The target was ribosome-binding factor A from Thermosulfidibacter takaii.

Target sequence: MMKGYKRTDRLAELIREEIADILISGSVKDLDIGFVTITRVKVSADLSFADVYFSVLDGSWDYTKQQLEMHRVEIQSYIGRDLRLKRLPKLRFFEDRSLEHVERIETLLKRIKDEEECS

Starting nanobody, numbered sequentially along the chain: QVQLQESGGGLVQAGGSLRLSCAASERNSRIYVMGWFRQAPGREREFLAQIRLIDDSTYYAESVKDRTTISRDNAKNTVYLEMNNLNADDTGIYFCAAVALSLGPGREQTVYWGQGTQVTVSS

Computed backbone of the complex, before any changes:
Amino acid sequence: MMKGYKRTDRLAELIREEIADILISGSVKDLDIGFVTITRVKVSADLSFADVYFSVLDGSWDYTKQQLEMHRVEIQSYIGRDLRLKRLPKLRFFEDRSLEHVERIETLLKRIKDEEECS
Amino acid sequence: QVQLQESGGGLVQAGGSLRLSCAASERNSRIYVMGWFRQAPGREREFLAQIRLIDDSTYYAESVKDRTTISRDNAKNTVYLEMNNLNADDTGIYFCAAVALSLGPGREQTVYWGQGTQVTVSS
Repeated sequence: MMKGYKRTDRLAELIREEIADILISGSVKDLDIGFVTITRVKVSADLSFADVYFSVLDGSWDYTKQQLEMHRVEIQSYIGRDLRLKRLPKLRFFEDRSLEHVERIETLLKRIKDEEECS
Repeated sequence: QVQLQESGGGLVQAGGSLRLSCAASERNSRIYVMGWFRQAPGREREFLAQIRLIDDSTYYAESVKDRTTISRDNAKNTVYLEMNNLNADDTGIYFCAAVALSLGPGREQTVYWGQGTQVTVSS
């Protein structure tokens, strides 16, 4: 028996989509990010916080976090306007390094395969 | 959806230069950053350079920034990598990558990779 879809899960999905759009559109002037993806969003049960998990491919973890934090209020403003929210969860940004581990495993597997073909 | 096709790889003499191209095609998606990575045998994939398509701002890995240039041709939807003063450590497969947002419901961010182009530096 599985629990049903929660309202916070739906809001989290909408926020993730909105942040992704904001990042690519140039709406937030001076936001200096590159190979960044938003991997997930979690909204607290009391709707006070939205935890935003991001990943980078260029190794710019600290810089990217700094950029997102520096522009937090403006990002929140676009989210509130576009989603027509009366109360905005406060955004908190976290690194999601799980993709780095998957890529390292894939690299090792490819090396093993290439060595087998080379013999 | 995004398709990336690298070209320009091959055999290069030590001390020489390379110029790689990555042609992108988009369907129901918008690319916002493109870049180059490389992978030598037995090593992890290494970031080299990126360019943001909204403003052409660039960023380079510290290890190669003094001899590497990324650029874009808006008319051809193509990104280029130039690297000078090559040595044997530059041998590997060079990959173009892009991050794009799907147009339409869901607005999914997806990382796309080309198939790679081999660069071999001979001494």

All structures and effects on binding described here were computed, and none was measured in an experiment.

The first step made R30T/Y32F in the nanobody's CDR1. Both original residues lay against the target's Ile24, and Tyr32 also hydrogen-bonded to the target's backbone at Val36. The result was a far poorer predicted binder than the starting design. Thr30 and Phe32 still reached Ile24, but the hydrogen bond was gone, the pose shifted, and framework Glu44 lost its salt bridge to the target's Arg104. The shift may have been the main cost, though neither substitution could be blamed alone.

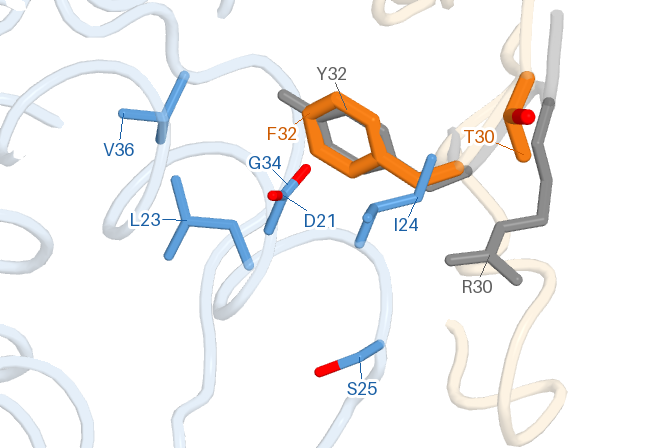
R30T/Y32F near the target's Ile24 and Val36, with old side chains in gray, new ones in orange and target residues in blue. The close-ups each come from a single predicted structure, whose polar contacts are dashed; only those that persist from model to model count as bonds in the text.

Next, R30F alone replaced the arginine beside the target's Ile24. This made a much poorer predicted binder, which could not be placed reliably on the target. A phenyl ring might seem a natural partner for isoleucine, but the site may have suited arginine's flexible chain, which can cover a hydrophobic residue while keeping its charged tip in water.

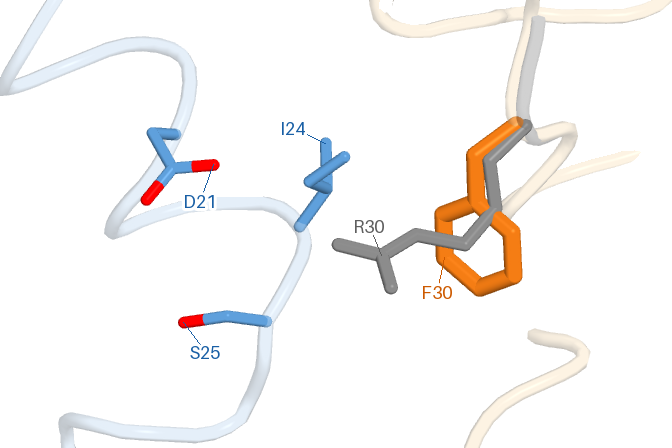
R30F overlaid on the earlier pose, beside the target's Asp21, Ile24 and Ser25.

V33T/Y59F/R107S involved all three CDRs. Val33 had rested on the target's Gly34 and Phe35, Tyr59 had grazed its Asp58, and Arg107 had lain along its Glu17 and Asp21. The variant was a far poorer predicted binder, with no dependable pose. Adding a hydroxyl beside Phe35 and removing a positive charge from an acidic patch were both plausible causes.

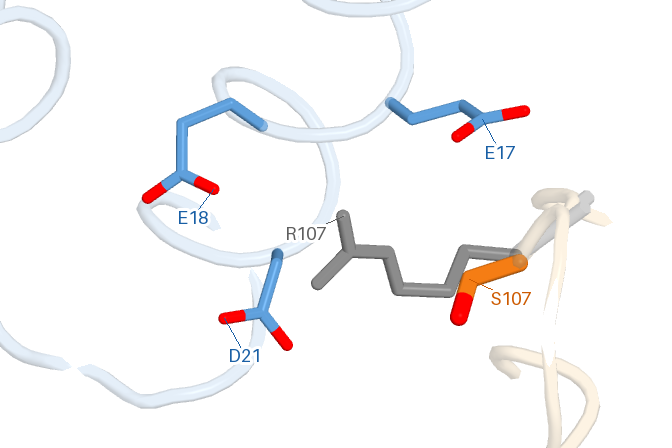
R107S with the target's Glu17, Glu18 and Asp21.

The following step, N28D/I54D/V99E, added acidic residues. Asn28 had no consistent contact, Ile54 in CDR2 touched the target's Ser25, and Val99 in CDR3 sat against its Phe35. A much poorer predicted binder emerged, and its placement was uncertain. Glu99 was a natural suspect, since burying a carboxylate against an aromatic ring strips away water without supplying a charged partner.

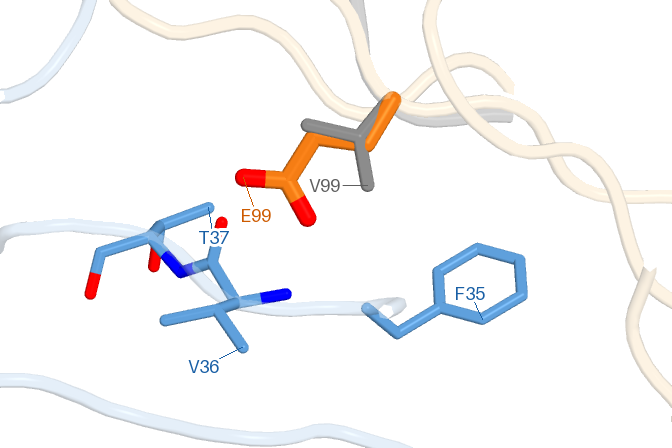
V99E superimposed on the earlier pose, with the target's Phe35, Val36 and Thr37.

Y32D/G35R/A97I changed the tyrosine next to the target's Ile24 and Val36, along with two small residues facing its Phe35. The nanobody's Gly35 only brushed that ring, while Ala97 pressed against it. This was a far poorer predicted binder, and no convincing complex formed in the model. Small residues there probably left a hollow for the ring, which arginine and isoleucine could have filled.

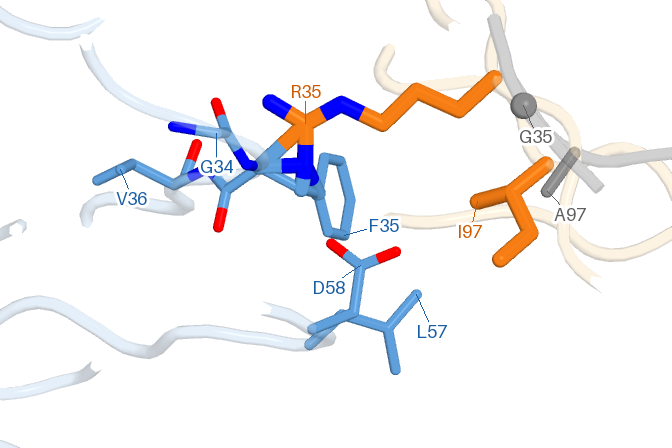
G35R/A97I around the target's Phe35, Leu57 and Asp58.

Then came R30P/G35I/L101I, affecting the arginine by the target's Ile24, the glycine by its Phe35, and a CDR3 leucine that covered its Ala20, Asp21 and Ile24. The combination was a much poorer predicted binder, without a trustworthy pose. Proline could have constrained CDR1, Ile35 could have crowded the target's ring, and Ile101 branched closer to the backbone than leucine. Their effects could not be separated.

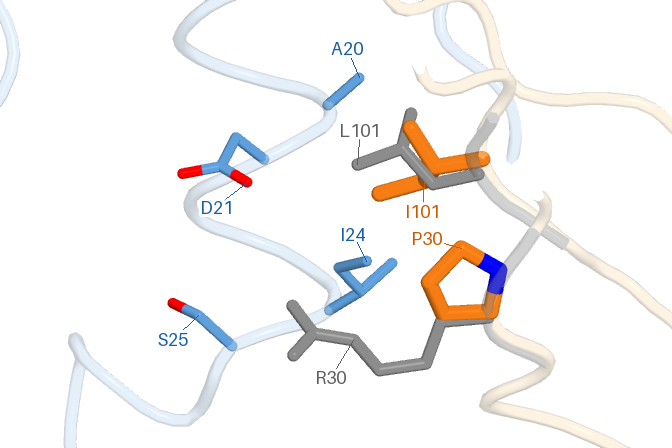
R30P/L101I overlaid on the earlier pose, near the target's Ala20, Asp21, Ile24 and Ser25.

In Y32F/G35Y/E108R, the outgoing residues were the tyrosine at the target's Ile24 and Val36, the glycine at its Phe35, and a CDR3 glutamate lightly touching its Arg16. The outcome was a far poorer predicted binder whose position remained unresolved. Every variant that enlarged Gly35 had now fared badly, suggesting a lack of room, although other substitutions had always come along.

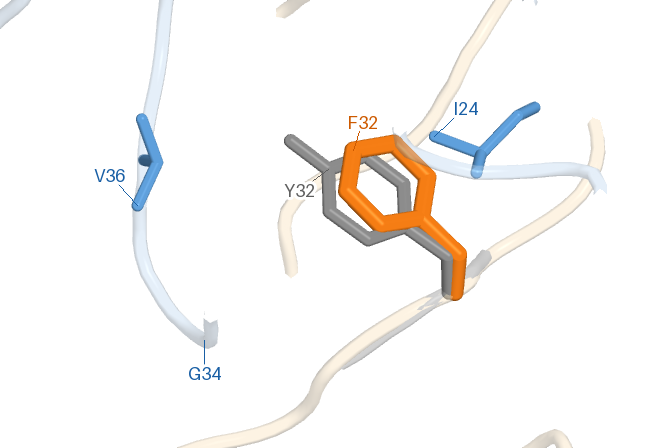
Y32F placed on the earlier pose, with the target's Ile24, Gly34 and Val36.

S57K/E108R paired the same reversal of charge beside the target's Arg16 with a substitution at CDR2's Ser57, which had no regular partner. It was a better predicted binder and became the best design so far. Lys57 formed a salt bridge with the target's Asp32. Arg108, however, put a like charge near Arg16, and the nanobody's Gly106 lost its backbone hydrogen bond to that residue. The new salt bridge was the likelier source of the gain, but it was not tested separately.

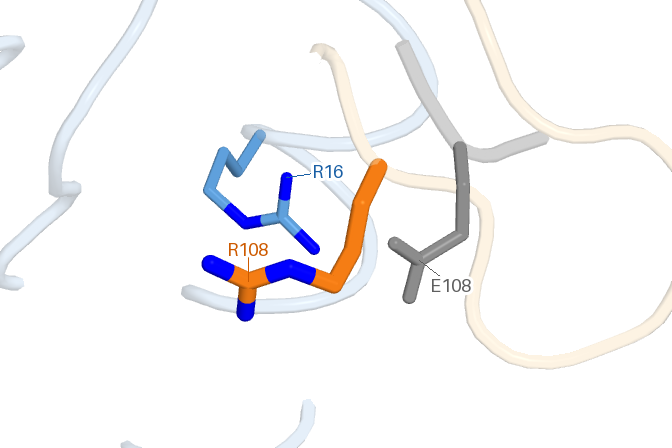
E108R next to the target's Arg16.

With both carried forward, the next step was I54N/V99R/P105R. Ile54 by then only skimmed the target's Ile24, Ser25 and Gly26, Val99 still met its Phe35, and Pro105 had no stable contact. This gave a much poorer predicted binder that could not be docked with confidence. Both charges had now been tried at position 99, consistent with a need for a nonpolar side chain, though both variants also altered Ile54.

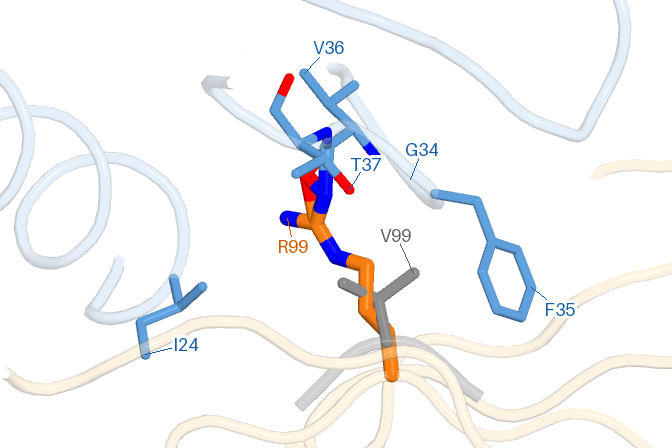
V99R among the target's Ile24, Phe35, Val36 and Thr37.

Y32N on its own replaced the tyrosine that touched the target's Ile24 and hydrogen-bonded to the backbone of its Val36. It was neither a better nor a poorer predicted binder to any clear degree, and was not kept. Asn32 retained the Ile24 contact without the hydrogen bond, while framework Phe47 gained contact with the target's Phe35. Apparently the tyrosine's ring and hydroxyl were dispensable, which weakened the case for blaming position 32 in earlier steps.

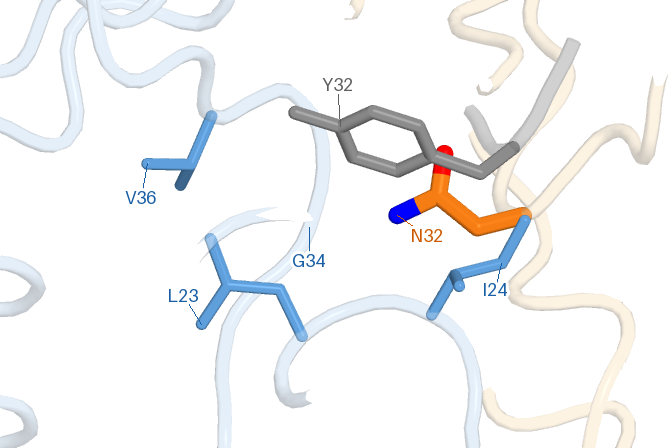
Y32N beside the target's Leu23, Ile24 and Val36.

V99L lengthened the CDR3 side chain resting on the target's Phe35. That produced a better predicted binder, and it joined S57K/E108R in the best design so far. Leu99 reached the target's Val36 as well as Phe35, and framework Trp113 came into contact with the target's Leu57, although Tyr32 lost its hydrogen bond. The extra carbon probably filled this hydrophobic space more completely, without the cost of burying a charge.

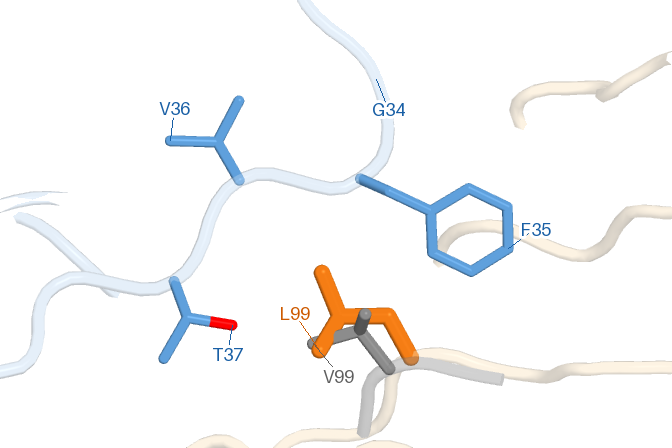
V99L against the target's Phe35 and Val36.

V33S/R107T followed. Val33 covered the target's Gly34 and Phe35, while Arg107 now formed salt bridges with its Glu17 and Asp21 and a backbone hydrogen bond to its Arg16. The pair made a far poorer predicted binder than the best design so far. Thr107 kept only the backbone bond, and Ser33 touched only Phe35. The nanobody's Ala97 and Trp113 also lost their contacts. Its Gln50 and Tyr59 found new hydrogen bonds to the target's backbone, but these seemingly could not make up for the missing salt bridges and hydrophobic packing.

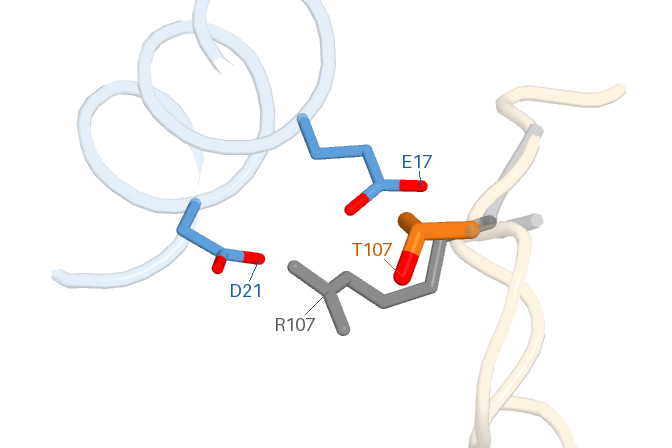
R107T facing the target's Glu17 and Asp21.

In S29G/D56G/L99R, Ser29 and Asp56 had no lasting contacts, whereas Leu99 lay against the target's Phe35 and Val36. The design was a much poorer predicted binder, with no reliable placement. A charge on that hydrophobic patch was again the likely problem, though the glycines might also have loosened CDR1 and CDR2.

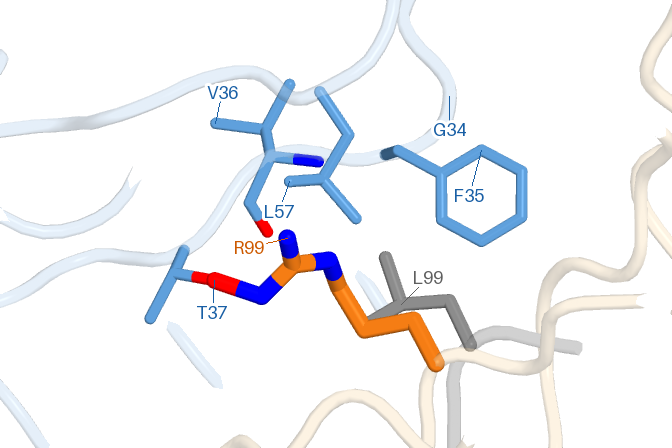
L99R with the target's Phe35, Val36 and Leu57.

S29V/Y32G/D55N changed two residues without consistent contacts, Ser29 and Asp55, and removed the tyrosine side chain from the target's Ile24. This was a better predicted binder, so all three substitutions entered the best design so far. Val29 and Asn55 stayed clear of the target, and Gly32 only grazed Ile24. In CDR2, Arg52 traded a hydrogen bond to the target's backbone at Ile33 for one at Leu23, and settled against Ile33. Removing the ring may have let the loops seat differently, but the contacts did not clearly explain the gain.

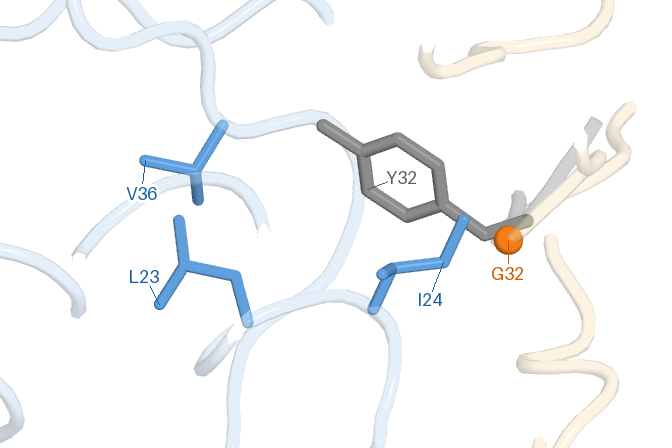
Y32G near the target's Leu23, Ile24 and Val36.

Q50T/Q109V shortened two glutamines. Gln50 in CDR2 touched the target's Phe35 and hydrogen-bonded to its Asp58. Gln109 in CDR3 lay against the target's Ala20 and Thr37 and hydrogen-bonded to its backbone at Val36 and Ile38. The change yielded a poorer predicted binder. Thr50 kept only Phe35, and Val109 touched Ala20 and Ile24 but had no side-chain group for hydrogen bonding. Leu99 gained contact with Ile24, while Arg52 and Trp113 lost contacts. The added hydrophobic packing probably did not repay the loss of well-placed amides.

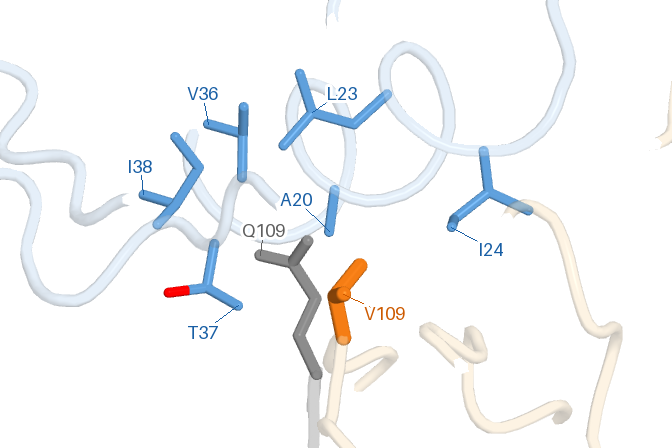
Q109V among the target's Ala20, Ile24, Val36 and Ile38.

I31V trimmed a CDR1 residue that only brushed the target's Ile24. The variant was about as good a predicted binder as the best design so far, and was not adopted. Val31 made the same faint contact, suggesting that the missing carbon had contributed little.

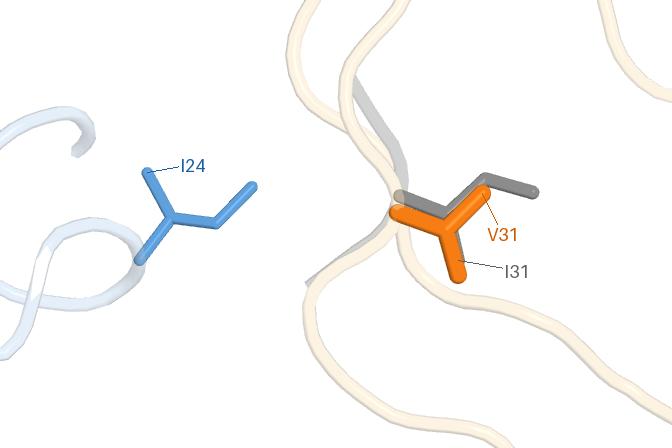
I31V beside the target's Ile24.

The best design overall carried S29V/Y32G/D55N/S57K/V99L/E108R. It was a far better predicted binder than the starting nanobody, with a confidently modelled interface.

Final sequence: QVQLQESGGGLVQAGGSLRLSCAASERNVRIGVMGWFRQAPGREREFLAQIRLINDKTYYAESVKDRTTISRDNAKNTVYLEMNNLNADDTGIYFCAALALSLGPGRRQTVYWGQGTQVTVSS

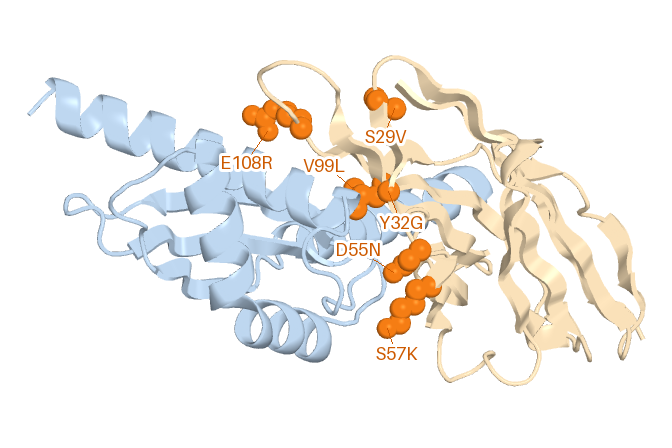
The final complex, with the target in pale blue, the nanobody in pale orange and the side chains that differ from the start as orange spheres.

Taken together, the predictions favored a close, largely nonpolar fit around the target's Phe35, Val36 and Leu57, supplied by the nanobody's Val33, Phe37, Ala97, Leu99, Val111 and Trp113. Leucine over valine at position 99 was the one gain isolated to a single substitution. The target's Ile24 was covered by Leu101 and Arg30, while position 32 needed no large side chain.

Around that core, the predictions favored complementary charges: the nanobody's Lys57 at the target's Asp32, Arg107 at its Glu17 and Asp21, and Glu44 at its Arg104. They also favored polar side chains long enough to reach a partner, with Gln50 bonding to the target's Asp58, and Arg52 and Gln109 to its backbone.

On the nanobody, the computed results argued against phenylalanine at position 30, a charge at 99, bulk at 35, small polar residues at 33 and 107, and shortening the glutamines at 50 and 109. Only the first of these was tested alone, so the rest remained inferences from combined substitutions.